# Fitting a nanobody to a PucR helix-turn-helix protein

How does a binder grip a mostly helical surface where charged side chains sit among greasy and aromatic ones? It must cover the nonpolar patches without stranding polar groups away from water. That is the problem posed by this target, a PucR C-terminal helix-turn-helix domain-containing protein from Actinomycetes. None of these binders has been made or assayed, so every structure and outcome is computed.

Target sequence: MRLTSRCPHGATSFEDLGVIRVLDTGDGGAKLRRFVRDWLGPLLDYDTHNRSHLVRTLSHHLDCGGNYDHTAAALVIHRSTLRYRLQRIREISGLDLAEAGNRLNLHVATRAWRILDGPQGRT

Starting nanobody: QVQLVESGGGLVQPGGSLRLSCAASGSIYRYAIRGWYRQAPGKQRELVAHIRTGIVLKYADSVKGRFTISRDNAKNTVYLQMNSLKPEDTAVYYCNEKVIIYPDDPGPPGGVINSWGQGTQVTVSS

Here is the predicted structure of the unmutated complex.
């Protein structure tokens, strides 16, 4: 489900080879993996420990430009579930999602995470 | 429980620089929020800067552009580089580690564990 998001105006145009090339330093992806861990590490640890889907939820939310209805539809969940997950994402990450710089870095990190670990390749 | 040991405080003239260090031992949670607070005489303790795994989370407005927080993960040490020091920066500086605890995924939010160092005095005067 790479750029086939159901968010017609989400960040689909931003997939991601170009952005990843900017971050690629020829080290086998070591710095890119460090970037992903720095931004998403607390959420990834939480998801692994609790078998939850906060990083995937965040990825879709950012792809949908922060639109709750589009995100809930893309994830096939109720809006109340989305609100709960987004609050948990704020708490665990310690990041202010209203800050545009944080959203940009998280968006890049979630796209990189999909390439490096491939959420559809893990069941 | 983590143990935090600060160093690097002292007396400095206005415009000078100091570098504070906070070495941590014990706790192993890699995504703990580390940082610095300060308390001037007669005032409440206030946040100076927070960092998590190399991401600066926040600076107090009064120190932006003058102070830099950084972390050496291999040494489990957080630094505060303080440049262009002013008399109003005079305070006891405390190192802090905050760990957010979440019980289970559908459960309520857990608690926060704060650990504090003993503090190091920074005095900026002529």
């Amino acid at each position: 489900m790479r750029l086939t998001s159901r968010c017609p105006h989400g960040a689909t145009s931003f997939e991601d080879l170009g952005v990843i090339r900017v971050l690629d330093t020829g080290d086998g992806g070591a710095k890119l993996r460090r970037f992903v861990r720095d931004w998403l590490g607390p959420l990834l640890d939480y998801d692994t420990h609790n078998r939850s889907h906060l990083v995937r939820t965040l990825s879709h939310h950012l792809d949908c430009g922060g639109n709750y209805d589009h995100t809930a539809a893309a994830l096939v969940i109720h809006r109340s579930t989305l609100r709960y997950r987004l609050q948990r994402i704020r708490e665990i990450s310690g990041l202010d999602l209203a800050e545009a710089g944080n959203r940009l870095n998280l968006h890049v990190a979630t796209r990189a995470w999909r390439i490096l670990d491939g959420p559809q390749g893990r069941t | 429980q983590v143990q935090l040991v600060e160093s690097g405080g002292g007396l400095v003239q206005p415009g000078g620089s100091l570098r504070l260090s906070c070495a941590a031992s014990g706790s192993i949670y890699r995504y703990a929020i580390r940082g610095w607070y300060r308390q001037a005489p007669g005032k409440q303790r206030e946040l100076v800067a927070h960092i998590r795994t190399g991401i600066v989370l926040k600076y107090a407005d009064s120190v932006k552009g003058r102070f830099t927080i950084s972390r050496d993960n291999a040494k489990n040490t957080v630094y505060l580089q303080m440049n262009s020091l002013k008399p109003e920066d005079t305070a006891v500086y405390y190192c802090n580690e905050k760990v957010i605890i979440y019980p289970d995924d559908p459960g309520p939010p857990g608690g926060v564990i704060n650990s504090w160092g003993q503090g190091t005095q920074v005095t900026v005067s002529s």

Residues are numbered sequentially along each chain, without an antibody numbering scheme. All mutations are in the nanobody's binding loops, CDR1 to CDR3, and each design is built from and compared with the best design so far.

At the start, the binder's Y31 lies on target G41, P42 and D45. Its R52 hydrogen-bonds to the backbone of target D38 and S93, with binder I55 and L57 packing nearby. Binder Y102 meets target Y46, R88, E91 and I92.

## Across the three loops

What follows from T to S at position 53 in CDR2, with D to G at position 105 in CDR3?

Prediction: a gain in affinity, and both mutations are kept. Position 53 grazes target D38 before and after. Binder D105 packs on target Y46 and S52, whereas glycine only brushes H49 and N50. Shedding a charge or loosening the loop may help, but the two effects cannot be separated.

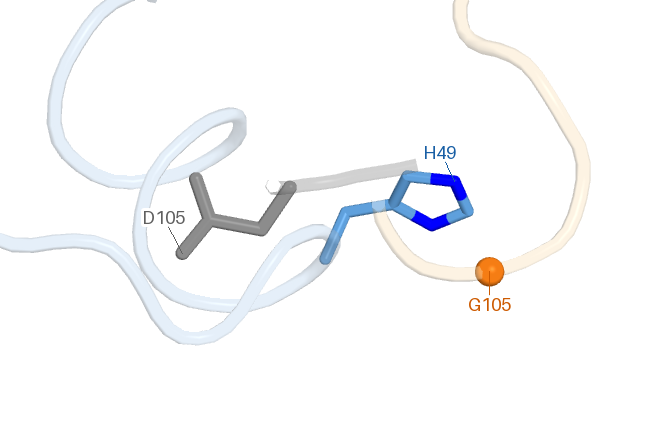
D to G at position 105 near target H49, with the old side chain in gray, the new in orange and target residues in blue. Throughout, dashed lines are the polar contacts of just the one model drawn; the text counts only contacts that most of the models share.

What about I to P at position 33 in CDR1, with L to E at position 57 in CDR2?

Prediction: a large loss, with no reliable bound arrangement. Binder I33 had lightly touched target G94, and L57 had covered G94 and L95. A carboxylate probably suits that nonpolar patch poorly, while proline may distort CDR1.

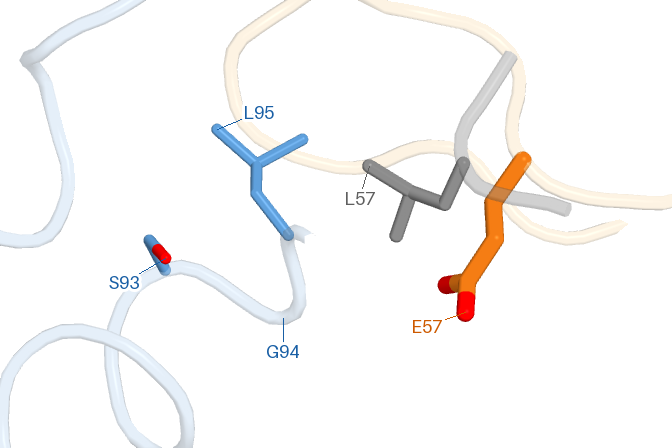
L to E at position 57, with target S93, G94 and L95.

How does the binder respond to Y to F at position 31 in CDR1 and I to K at position 55 in CDR2?

Prediction: the pair is expected to reduce affinity sharply, and the model cannot place the binder confidently. Binder Y31 had rested on target R37, G41, P42 and D45, and I55 on D38 and W39. Either the missing hydroxyl or a charge against the tryptophan could be responsible.

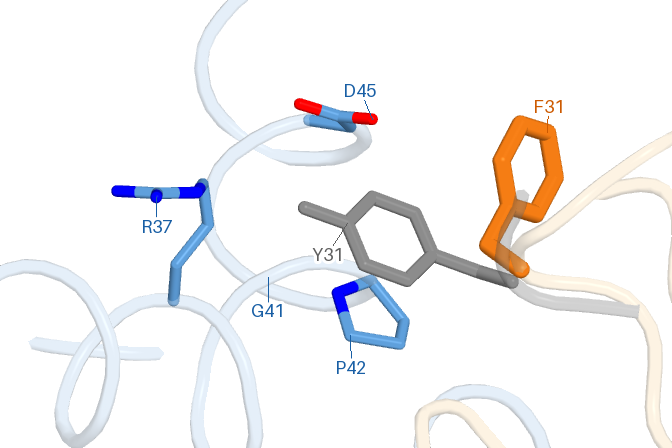
Y to F at position 31, with target R37, G41, P42 and D45.

## CDR3 near target H49, and the CDR1–CDR2 face

Does it matter if CDR3 takes P to R at position 103 and D to L at position 104?

Prediction: essentially no change, so neither is kept. The backbone hydrogen bond from binder P103 to target H49 gives way to a glancing contact with N50. Position 104 just skims H49 either way, suggesting that it has little to grip.

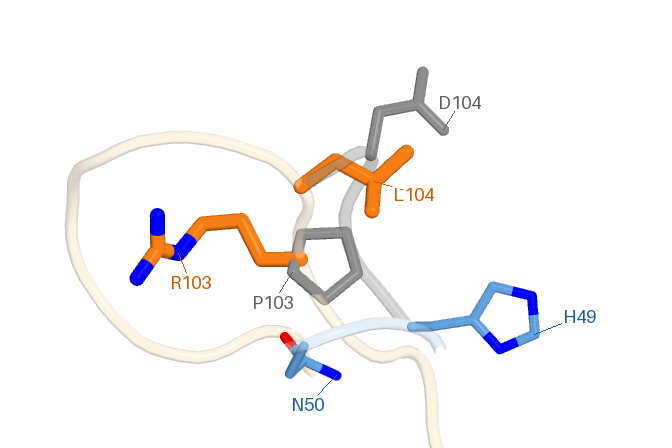
P to R at position 103 and D to L at position 104, beside target H49 and N50.

What comes of Y to G at position 31 together with R to K at position 52 in CDR2?

Prediction: a steep loss, and no dependable model of the complex. Glycine removes the ring that covered target G41 and P42. Lysine keeps the charge but lacks arginine's forked tip, which can donate hydrogen bonds to the backbone of both target D38 and S93. Either could account for the loss.

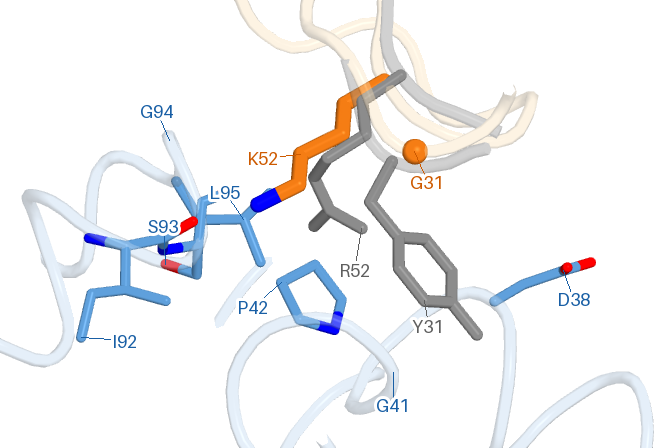
R to K at position 52 and Y to G at position 31, with target D38, G41, P42 and S93 among the residues drawn.

And P to E at position 103, alone?

Prediction: affinity stays about level, and proline remains. Glutamate lightly touches target Y46 and N50, the bond to H49 disappears, and binder R30 stops packing on target R37. With either charge tolerated here, this position seems undemanding.

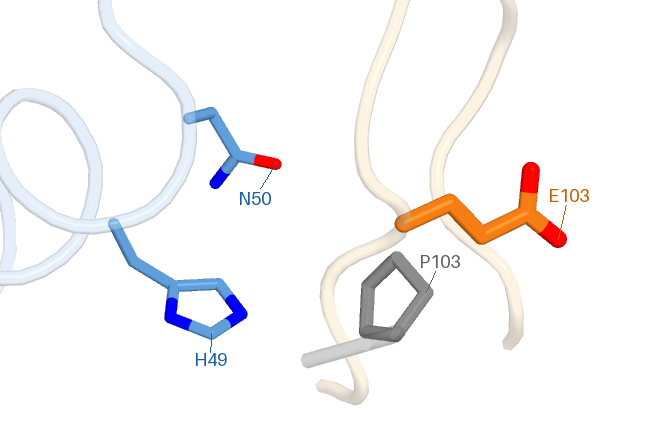
P to E at position 103, near target H49 and N50.

What does L to F at position 57 do?

Prediction: it is expected to reduce affinity. Phenylalanine loses leucine's hold on target G94 and L95, and the binder shifts. Its R52 leaves target D38 and P42 for E91 and G94, while its S53 bonds to the D38 backbone. Both side chains are hydrophobic, so shape probably matters.

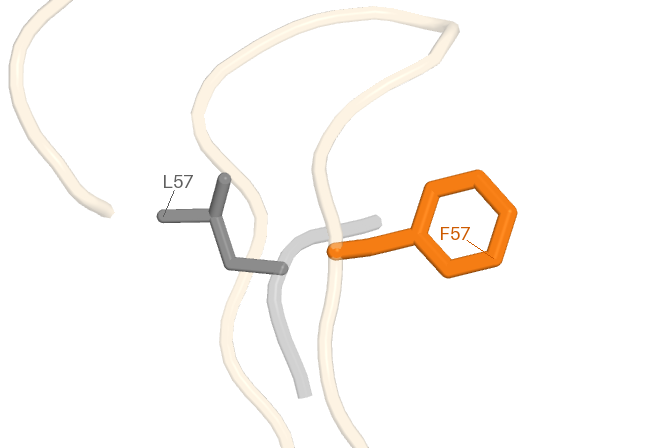
L to F at position 57, with no target residue near enough to draw.

How does I to P at position 55 fare alongside P to A at position 103?

Prediction: a large loss, leaving the binder's placement uncertain. Binder I55 had packed on target D38 and W39, and P103 had bonded to H49. Since position 103 accepts other residues, proline at 55 is the likelier cause, though it is never tried alone.

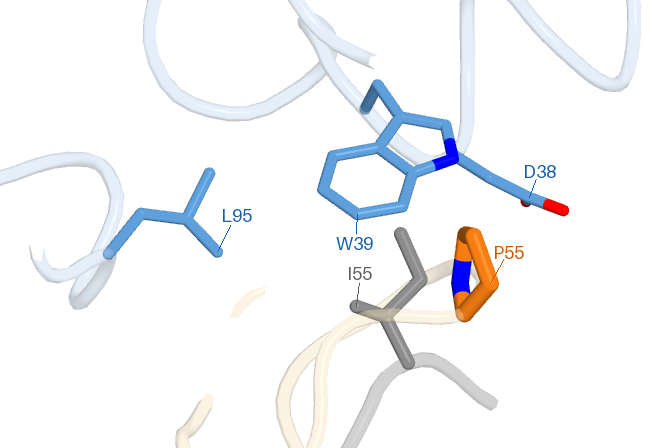
I to P at position 55, with target D38, W39 and L95.

## Aromatic side chains and their neighbors

What happens in CDR3 with Y to F at position 102 and G to L at position 110?

Prediction: the pair is expected to enhance affinity, and both join the best design so far. By this stage, binder Y102 bonds to the target P42 backbone and packs on Y46 and H49. Phenylalanine instead lies against Y46, R88, E91 and I92, where a nonpolar ring may suit the side chains' carbon-rich portions. Position 110 has no stable contact before or after. Binder R52, P106 and P109 gain packing on target S93, Y84 and E91, respectively. Neither mutation can claim the gain alone.

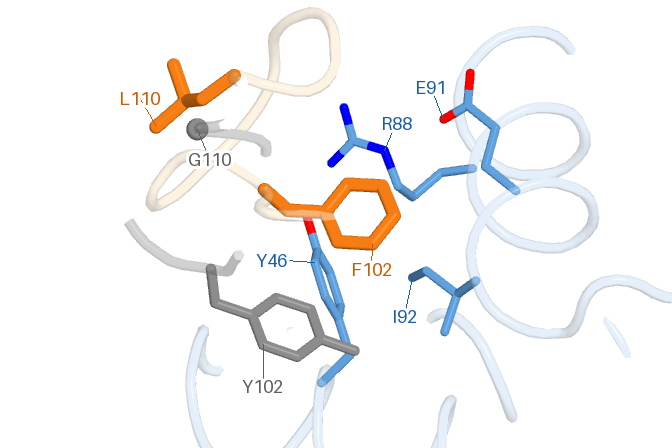
Y to F at position 102 and G to L at position 110, with target Y46, R88, E91 and I92.

What of Y to S at position 31, combined with L to I at position 57?

Prediction: a heavy loss. Serine retains only target P42 from the tyrosine's footprint, and isoleucine loses G94 and L95. The binder moves, its S53 meeting target P42 as its R52 releases D38 and P42. The lost packing at either mutated position could explain this.

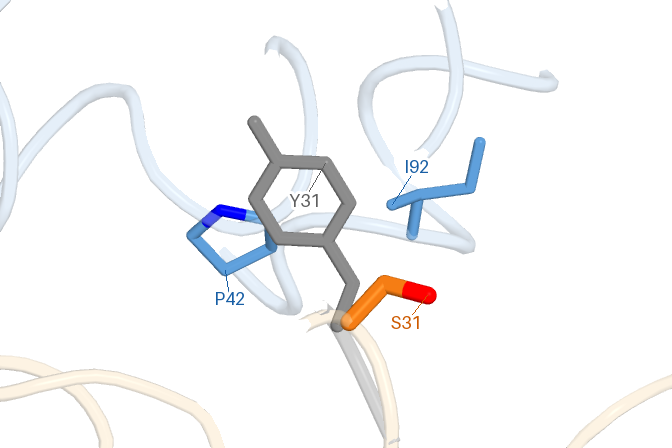
Y to S at position 31, with target P42 and I92.

How is R to Y at position 52 received?

Prediction: affinity is expected to fall sharply, and no convincing complex emerges. Arginine had bridged the backbone of target D38 and S93 while packing on P42 and S93. A rigid ring with one hydroxyl presumably cannot reproduce that bridge.

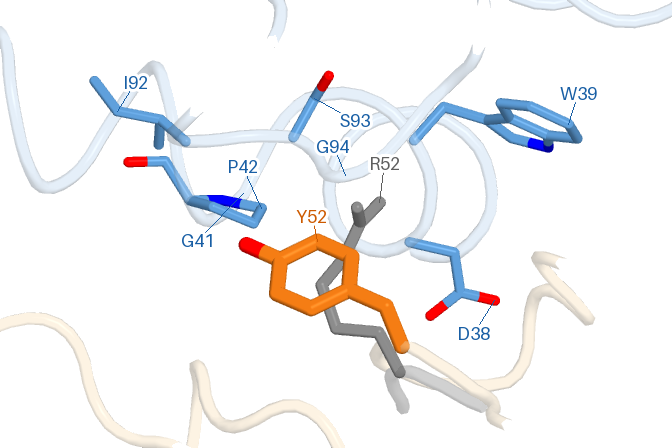
R to Y at position 52, with target D38, P42 and S93 among the residues drawn.

What results from Y to N at position 29 in CDR1?

Prediction: a loss. The tyrosine only grazes target D45, and asparagine makes no lasting contact, although binder Y31 gains a hydrogen bond to target R37. These small changes do not explain the outcome.

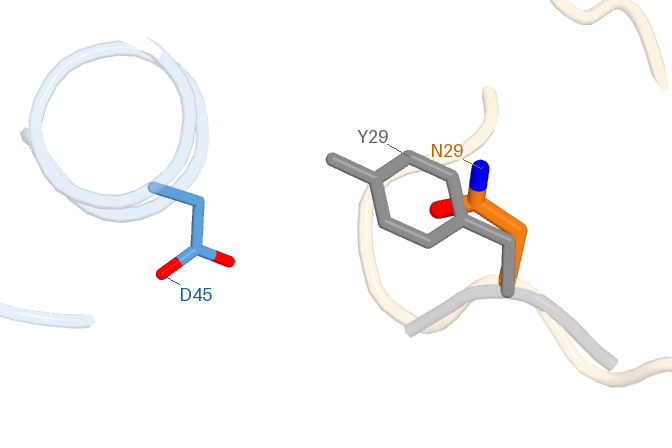
Y to N at position 29, near target D45.

## The CDR3 backbone and the edges of the site

What is the effect of P to G at position 108 in CDR3?

Prediction: a gain, and glycine is carried forward. Both residues merely brush target R88. Elsewhere, binder Y29 gains a hydrogen bond to target D45, binder F102 trades target R88 and E91 for D45 and H49, and binder R52 loses its packing on target S93. Added flexibility may let the loop settle differently.

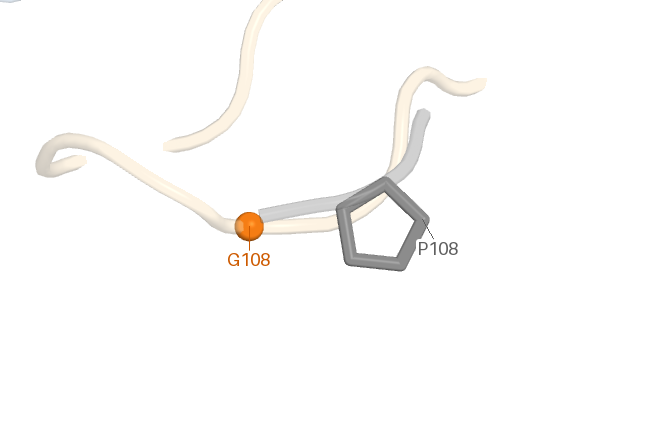
P to G at position 108, with no target residue close enough to show.

And next door, P to R at position 109?

Prediction: no appreciable change, so proline stays. Neither residue holds a steady contact with the target, which probably leaves the new charge in water.

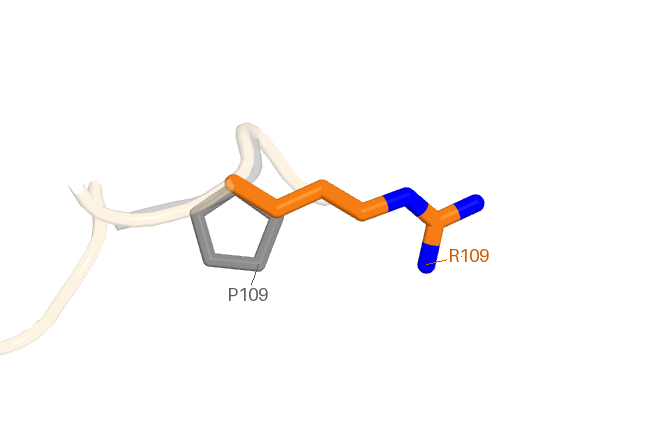
P to R at position 109, with no target residue in drawing range.

What about Y to T at position 29, with P to R at position 106 in CDR3?

Prediction: about the same affinity, and neither is adopted. Threonine loses the bond to target D45, but binder R30 leaves the like-charged target R37 to form a salt bridge with D45. Position 106, formerly skimming target N50, now puts a positive charge near target R85. These effects may cancel.

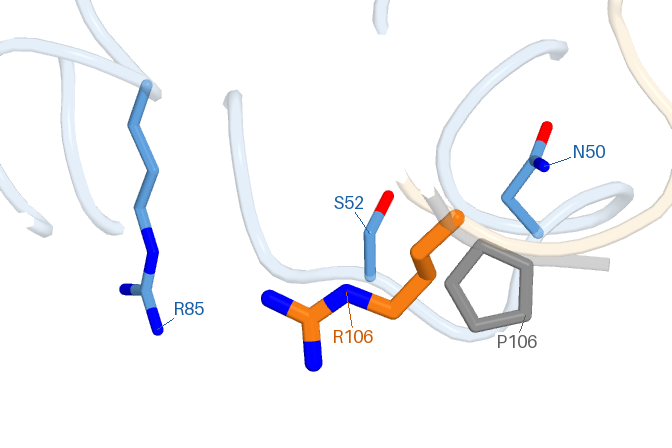
P to R at position 106, with target N50, S52 and R85.

What does G to A at position 107 in CDR3 bring?

Prediction: a neutral result, and glycine is retained. Either residue lightly touches target Y84. New backbone hydrogen bonds from binder P103 to target N50 and binder P106 to target Y84 bring no clear benefit.

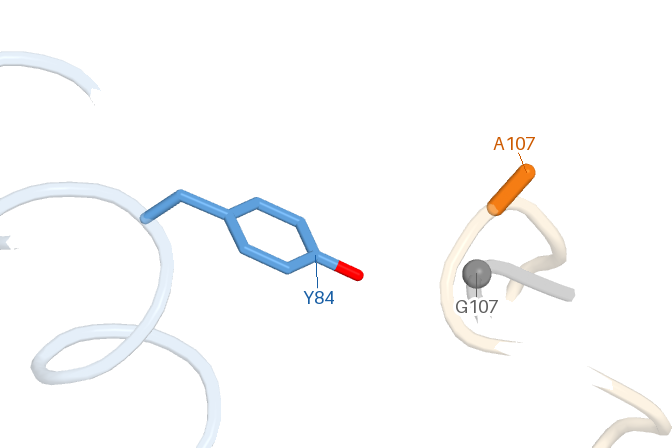
G to A at position 107, beside target Y84.

How does S to Y at position 53 turn out?

Prediction: a large loss, so serine stays. Tyrosine packs on target D38, which serine only grazed, but the binder shifts. Its R52 loses the D38 backbone bond and gains one to target I92, while its F102 moves from target D45 toward R88 and E91. The ring probably crowds a spot that accommodates serine or threonine.

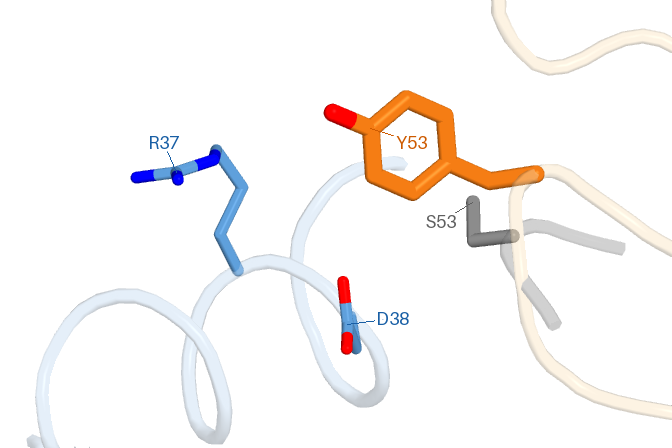
S to Y at position 53, with target R37 and D38.

## What this target wants

The best design overall carries S53, F102, G105, G108 and L110. It is predicted to bind far better than the starting nanobody, with moderate confidence in the modelled interface. In this model, binder L110 covers target Y46, R88, E91 and I92, a contact absent when the leucine first appears.

Final nanobody: QVQLVESGGGLVQPGGSLRLSCAASGSIYRYAIRGWYRQAPGKQRELVAHIRSGIVLKYADSVKGRFTISRDNAKNTVYLQMNSLKPEDTAVYYCNEKVIIFPDGPGGPLGVINSWGQGTQVTVSS

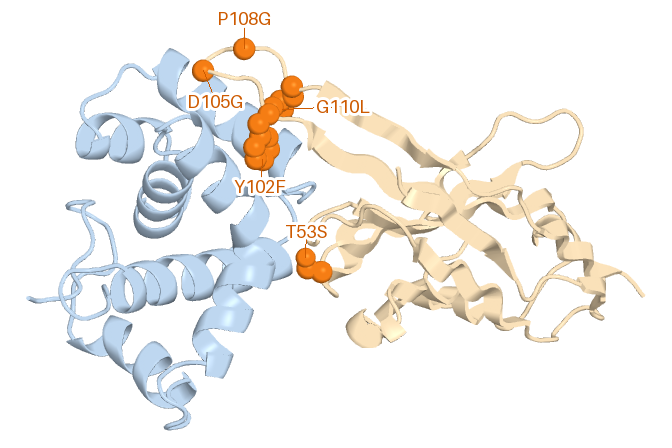
The final complex, with the target in pale blue, the binder in pale orange and side chains that differ from the start as orange spheres.

The predictions favor arginine at binder position 52, bridging the target backbone at D38 and S93, with a small neighbor at 53 and leucine at 57 against target G94 and L95. They also favor keeping binder Y31 over target G41, P42 and D45, and binder I55 on target D38 and W39, although these two are only changed in pairs. Tyrosine is the safer choice at position 29.

In CDR3, they favor the nonpolar pair F102 and L110 around target Y46, glycine at 108, and glycine at 105 in combination with S53. Positions 103, 104, 106, 107 and 109 appear tolerant. The modelled outcomes argue against aromatic rings at 52, 53 or 57 and, less directly, against charges or proline on the hydrophobic CDR2 contacts.